# Nanobody substitutions against a Clostridium transcriptional regulator

The target is a transcriptional regulator from Clostridium, possibly a single domain of it.

Target sequence: MLSKQLSIAYKDIYSEKQVVDVLVFIDKFKGTSLYPRAIGRKFNIDMAKVYEILNQLVKNNILSLSFEIYCNDCDKFQNHVYDSLNEIPNDITCEYCGKNIDFNKDIIVVYKVCKNEQ

Starting nanobody, numbered sequentially along the chain: QVQLVESGGGLVQAGGSLKVSCAASGRTISTYDMAWFRQAPGKEREFVSGILFVDATYYADSVKGRFTISRDNTKNTVSLQMDSLKPEDTAVYYCAATVFVNLYGTSPGDYAYWGQGTQVTVSS

Here is the predicted structure of the unmutated complex.
Amino acid sequence: MLSKQLSIAYKDIYSEKQVVDVLVFIDKFKGTSLYPRAIGRKFNIDMAKVYEILNQLVKNNILSLSFEIYCNDCDKFQNHVYDSLNEIPNDITCEYCGKNIDFNKDIIVVYKVCKNEQ
Amino acid sequence: QVQLVESGGGLVQAGGSLKVSCAASGRTISTYDMAWFRQAPGKEREFVSGILFVDATYYADSVKGRFTISRDNTKNTVSLQMDSLKPEDTAVYYCAATVFVNLYGTSPGDYAYWGQGTQVTVSS
Repeated sequence: MLSKQLSIAYKDIYSEKQVVDVLVFIDKFKGTSLYPRAIGRKFNIDMAKVYEILNQLVKNNILSLSFEIYCNDCDKFQNHVYDSLNEIPNDITCEYCGKNIDFNKDIIVVYKVCKNEQ
Repeated sequence: QVQLVESGGGLVQAGGSLKVSCAASGRTISTYDMAWFRQAPGKEREFVSGILFVDATYYADSVKGRFTISRDNTKNTVSLQMDSLKPEDTAVYYCAATVFVNLYGTSPGDYAYWGQGTQVTVSS
């Protein structure tokens, strides 16, 4: 059963069966992180449409973005995860090799379910 | 399938102002990252400004403080207000879009959809 907030958001956005199935899944999802490629495979949805759905849910505060730092020179995740764009410093360097982190290449964007209801 | 059409280009005197707009159709752009690129004759296409789907904005160093990107989701448009124009700003200006989140993309390869461009000419 879709949450009241999710059902209201959907009346304005979606009418397709695949989209409804994704939203039902998200409404019942017990984990924290959603991975776009896994959703595309599970529901047989092309990736552009998956990102449109997830981005709309971010705009509706149903999902949020989280940012993980992966240094491609060292092949290592950093120990810090950022939960908002405002939290990301402008001048991050890798803790292991000291290179400047390239926001285009070294940041992994993760979709997280907002835990606002019990 | 997003179609992008730029408008508002023209001839303007150095020090003047001009606003270019990008009308999107086929899909609402509220969930898209949008950017402006420009290309002067004999040069490669270069990044000018971008706006993330969460409305964070970013600019090339050469235009910071002079150019302002904005989005109007009700009109499905992205605009670039260009103030204090210089002859060096003369170029074809291209609107670009992507739905794939690639934080602060500044390369043409970061964007999937492109308009045909609008000419901006700044005379000295």

All structures and outcomes described here are computed predictions, not experimental measurements.

## CDR3 and the neighboring loops

The first candidate combines D55G in CDR2 with Y104K in CDR3. Binder Asp55 grazes target Lys59, and binder Tyr104 packs against target Phe103. Predicted binding trails far behind that of the starting design, which remains the running best. No reliable pose emerges. A charged lysine may be a poor partner for the phenylalanine ring, although the glycine could also contribute.

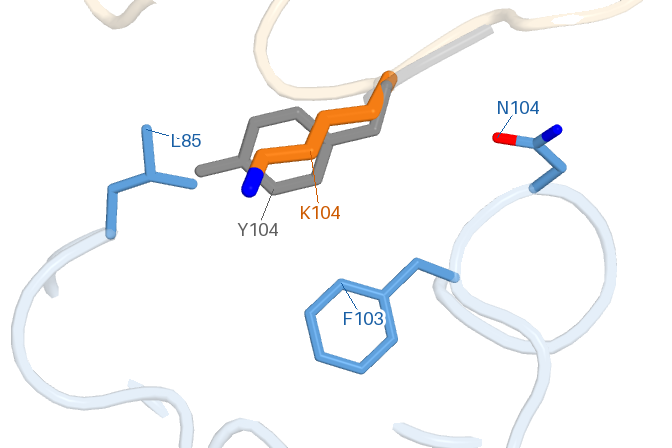
Y104K, overlaid on the earlier pose near target Leu85, Phe103 and Asn104, with the old side chain gray, the new one orange and target residues blue. Only one of the repeated predictions is pictured each time, with dashes for its possible hydrogen bonds; only those that persist from model to model count as bonds in the text.

Next, V99I accompanies Y104F, which alters the same tyrosine. Binder Val99 rests on target Ala48, Tyr51 and Glu52 and makes a backbone hydrogen bond to Asn55. This binder is predicted to stick about as well as the running best, which is retained. Ile99 keeps the packing, and Phe104 touches target Leu85 as well as Phe103, suggesting that the tyrosine hydroxyl is dispensable. The bond to Asn55 and another from binder Tyr32 to target Glu52 disappear, perhaps offsetting any gain.

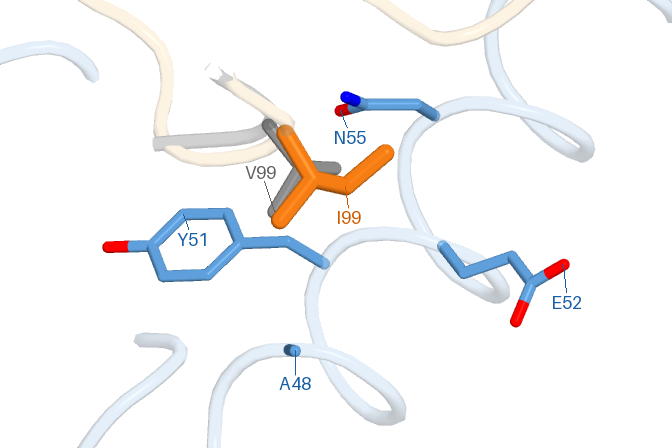
V99I beside target Ala48, Tyr51, Glu52 and Asn55.

S30G in CDR1 is paired with L52Q in CDR2. Binder Ser30 brushes target Gln56 and Lys59, while binder Leu52 lightly touches target Leu85. With these substitutions, predicted affinity falls sharply, and no dependable pose is found. Such faint contacts explain little, though glycine might loosen CDR1 and glutamine might disturb a nonpolar patch.

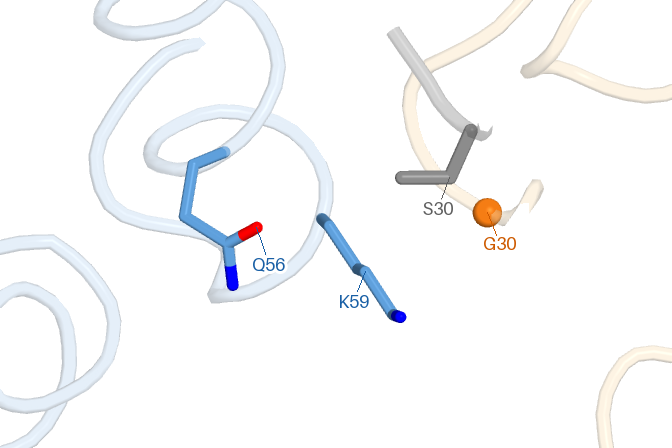
S30G beside target Gln56 and Lys59.

Another candidate carries A56S and F100N. Binder Ala56 just reaches target Leu85, whereas binder Phe100 lies against helical target residues Met47, Ala48 and Tyr51. Calculations indicate that the pair strongly disfavors complex formation. The model settles on no convincing pose, plausibly because a small, polar asparagine cannot cover the surface that the ring occupies.

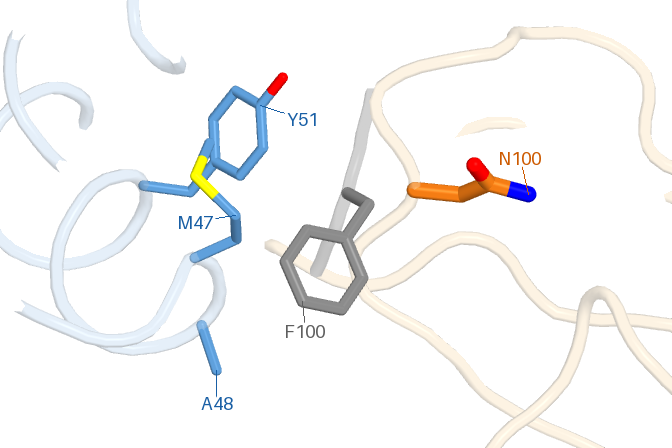
F100N beside target Met47, Ala48 and Tyr51.

A56G with Y104W revisits the binder alanine near target Leu85 and the tyrosine on target Phe103. In the model, the pair appears to impair binding severely, leaving the pose uncertain. Since phenylalanine is tolerated at binder position 104, tryptophan may be too bulky, but added flexibility from the glycine is also possible.

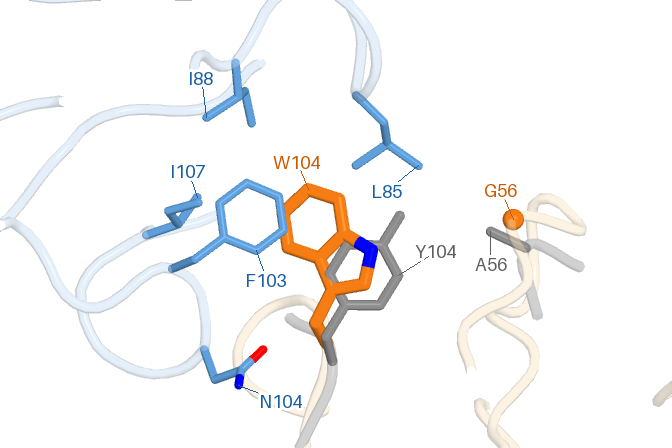
Y104W and A56G near target Leu85, Ile88, Phe103, Asn104 and Ile107.

## Around the target's Asn104 loop and helical face

N102R and D110H both fall in CDR3. Binder Asn102 skims target Asn104, and binder Asp110 has no persistent target contact. Predicted binding by this variant surpasses that of the running best, and both substitutions are carried forward. Arg102 makes no stable contact, His110 only grazes target Asn104, and binder Leu103 shifts its packing from target Leu85 to Phe103. These contacts do not clearly explain the gain, which may reflect a reseated loop or its more positive charge.

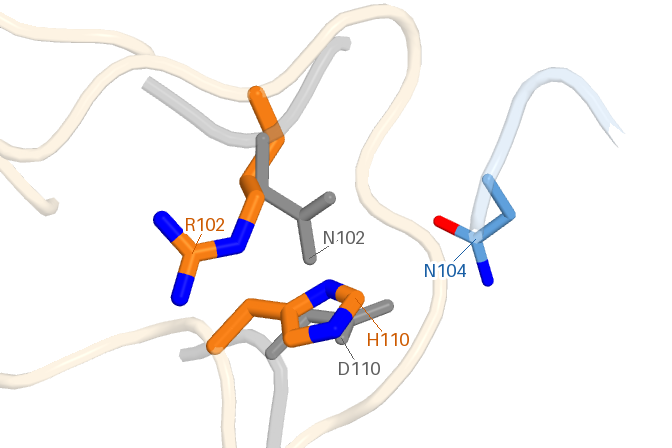
N102R and D110H near target Asn104.

F53S is then combined with Y104L. Binder Phe53 packs against target Asn55, Val58, Lys59 and Leu65, with a backbone hydrogen bond to Lys59, while binder Tyr104 leans on target Phe103. The resulting binder is expected to stick far worse than the running best. It has no reliable pose. Removing both rings probably strips away too much packing, although their separate contributions are unknown.

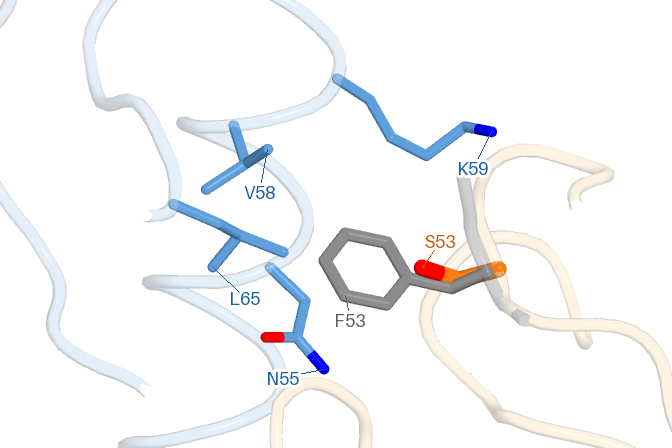
F53S, overlaid on the earlier pose beside target Asn55, Val58, Lys59 and Leu65.

D55V and F100G replace the binder aspartate at the edge of target Lys59 and the ring covering target Met47, Ala48 and Tyr51. With this pair in place, computed affinity drops steeply and the pose becomes indeterminate. Glycine offers no side chain to the helix and may also make CDR3 too flexible.

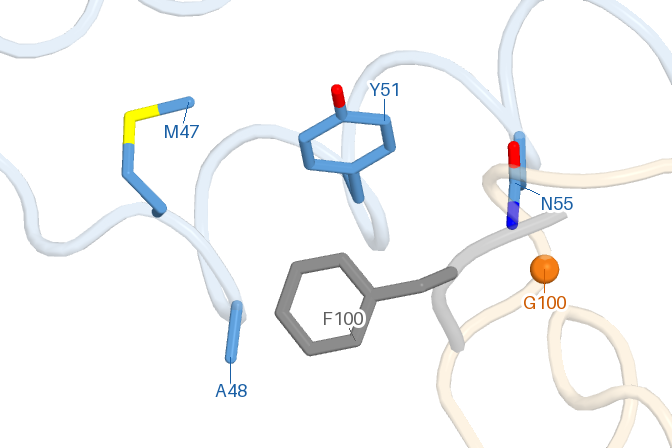
F100G, overlaid on the earlier pose beside target Met47, Ala48, Tyr51 and Asn55.

F100S changes that ring again, now alongside T106V. Binder Thr106 hydrogen-bonds to target Asn104. Calculations indicate that these substitutions heavily disfavor the complex, for which no credible arrangement is found. Valine lacks threonine's hydroxyl, and serine supplies little nonpolar surface. All three replacements of binder Phe100 fare poorly, which points to a need for the ring, though each comes with a second substitution.

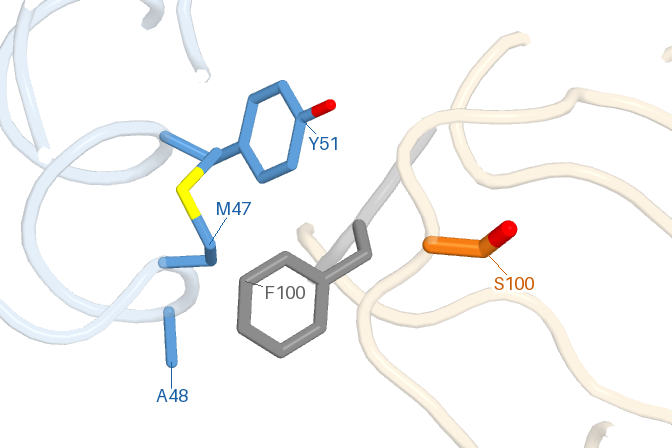
F100S beside target Met47, Ala48 and Tyr51.

## The target's strands and adjoining surface

A56R is tested with V101P. Binder Ala56 has only a glancing contact with target Leu85, and binder Val101 packs on the target's strand residue Val109. The pair appears to improve predicted binding, and both substitutions join the running best. Arg56 packs on target Leu85 and hydrogen-bonds to Asn86, while Pro101 contacts target Tyr51, Val109 and Tyr111. Binder Phe100 gives up target Met47 and Ala48 but keeps Tyr51. Arginine's reach and proline's rigid, nonpolar ring could each help, and neither is tested alone.

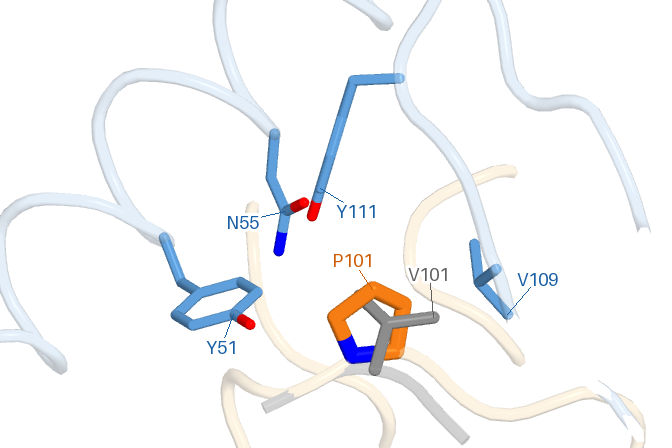
V101P among target Tyr51, Asn55, Val109 and Tyr111.

V99D and P101A alter the binder valine on target Ala48, Tyr51 and Glu52, whose backbone bonds to Asn55, and the proline between target Tyr51, Val109 and Tyr111. Modelled binding falls far short of the running best. No trustworthy pose results. Aspartate would bring negative charge close to target Glu52, and alanine would probably fill less space than proline or valine.

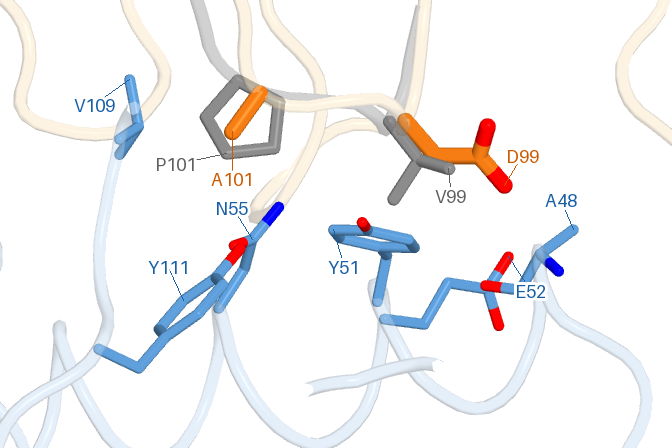
V99D and P101A, overlaid on the earlier pose near target Ala48, Tyr51, Glu52, Asn55, Val109 and Tyr111.

P101E replaces the same proline, together with T106S. Binder Thr106 now bonds to target Asn104 through both backbone and side chain. This binder is predicted to hold the target much more weakly than the running best, and its placement is unresolved. Serine retains a hydroxyl, so burying glutamate in a largely nonpolar site is the likelier cause, though threonine's methyl group may matter too.

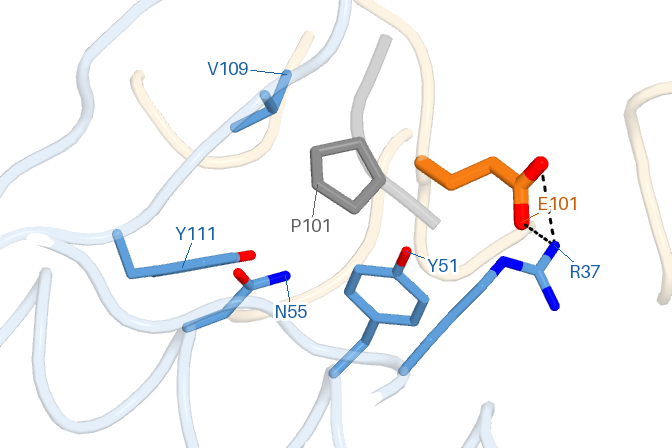
P101E near target Arg37, Tyr51, Asn55, Val109 and Tyr111.

## CDR1, CDR2 and the CDR3 anchors

Y32W is paired with T106N, another change to the threonine bonded to target Asn104. Binder Tyr32 packs against target Glu52 and hydrogen-bonds to it. With these substitutions, predicted affinity falls. Trp32 preserves both interactions, but Asn106 has no lasting contact. Hydrogen bonds from binder Phe53 to target Lys59 and from binder Arg56 to target Asn86 also vanish. These losses apparently outweigh new packing of binder Pro101 on target Leu65 and a shift of binder Arg27 away from target Lys49 into a salt bridge with Asp46.

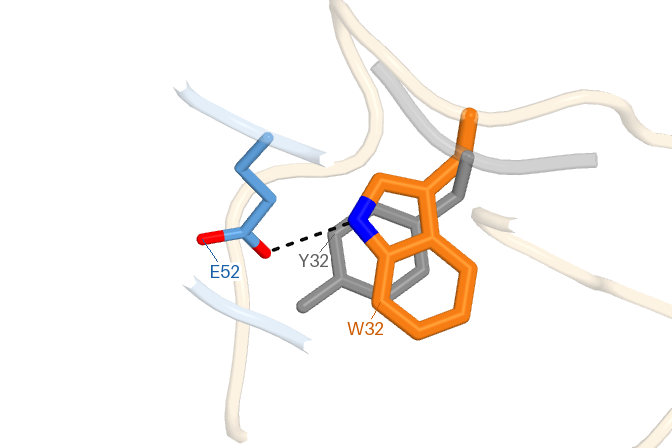
Y32W beside target Glu52.

R56K and L103M are both conservative substitutions. Binder Arg56 engages target Leu85 and Asn86, and binder Leu103 nestles against target Ile88, Phe103 and Ile107. Calculations indicate that the pair disfavors complex formation. Lys56 only brushes its partners, Met103 loses target Phe103, and binder Arg102 and Thr106 lose their hydrogen bonds to target Asn104. Lysine may lack the necessary reach, while methionine may seat CDR3 differently from branched leucine.

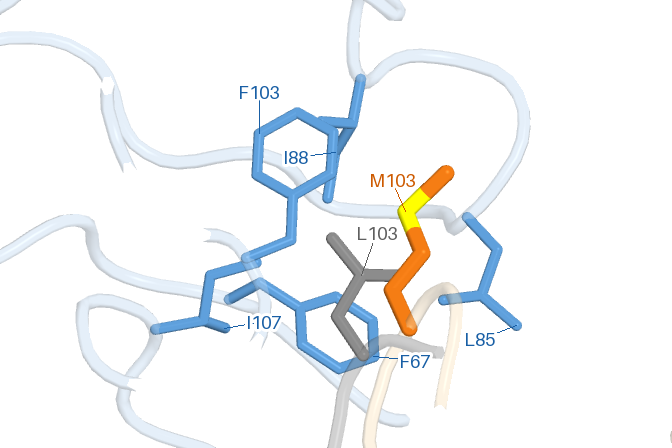
L103M among target Phe67, Leu85, Ile88, Phe103 and Ile107.

L52F and V54L enlarge two CDR2 side chains. Binder Leu52 now packs on target Leu85, and binder Val54 lightly touches target Val58 and Leu85. Together they appear to impair modelled binding greatly, with no well-defined pose. Crowding is a plausible cause. Given the earlier glutamine candidate, binder position 52 may be sensitive to both size and polarity.

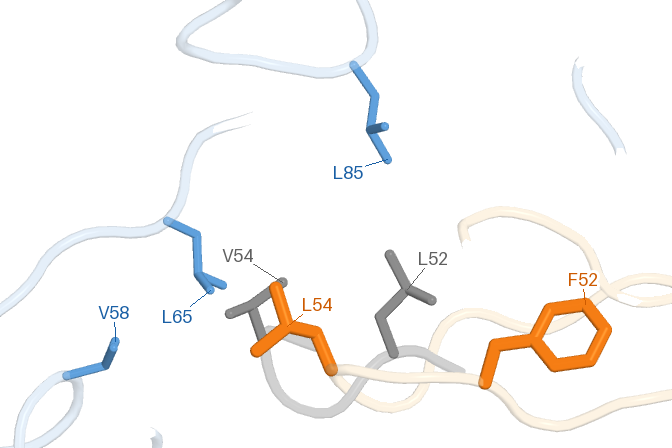
V54L and L52F near target Val58, Leu65 and Leu85.

## The interface as a whole

The best design carries A56R, V101P, N102R and D110H. It is predicted to bind far better than the starting nanobody, with moderate confidence in the modelled interface.

Final sequence: QVQLVESGGGLVQAGGSLKVSCAASGRTISTYDMAWFRQAPGKEREFVSGILFVDRTYYADSVKGRFTISRDNTKNTVSLQMDSLKPEDTAVYYCAATVFPRLYGTSPGHYAYWGQGTQVTVSS

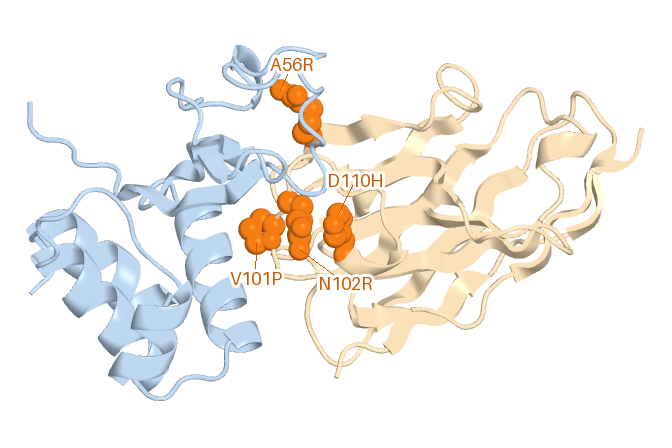
The final complex, with the target pale blue, the binder pale orange and side chains that differ from the start shown as orange spheres.

The predictions favor a nonpolar core of closely fitting side chains. Binder Phe53 covers target Val58 and Leu65, binder Val99 and Phe100 meet target Tyr51, and binder Pro101 bridges that tyrosine to target Val109 and Tyr111. Binder Leu52 rests on target Leu85, and binder Leu103 on target Ile88, Phe103 and Ile107. Tyrosine or phenylalanine appears to suit binder position 104, although that residue makes no prominent contact in the final model.

Around this core, the models favor polar partners. Binder Arg27 forms a salt bridge with target Glu52, to which binder Tyr32 hydrogen-bonds. Backbone bonds link binder Ser30 and Phe53 to target Lys59, and binder Thr31 and Val99 to target Asn55. Binder Arg56 reaches target Asn86, while binder Arg102, Thr106 and His110 all hydrogen-bond to target Asn104.

The predictions argue against small replacements for binder Phe53 or Phe100, acids at positions 99 or 101, added bulk at 52 and 54, and replacing Leu103, Thr106 or Arg56 even with similar residues. Because every candidate carries two substitutions, these position-specific preferences remain inferences.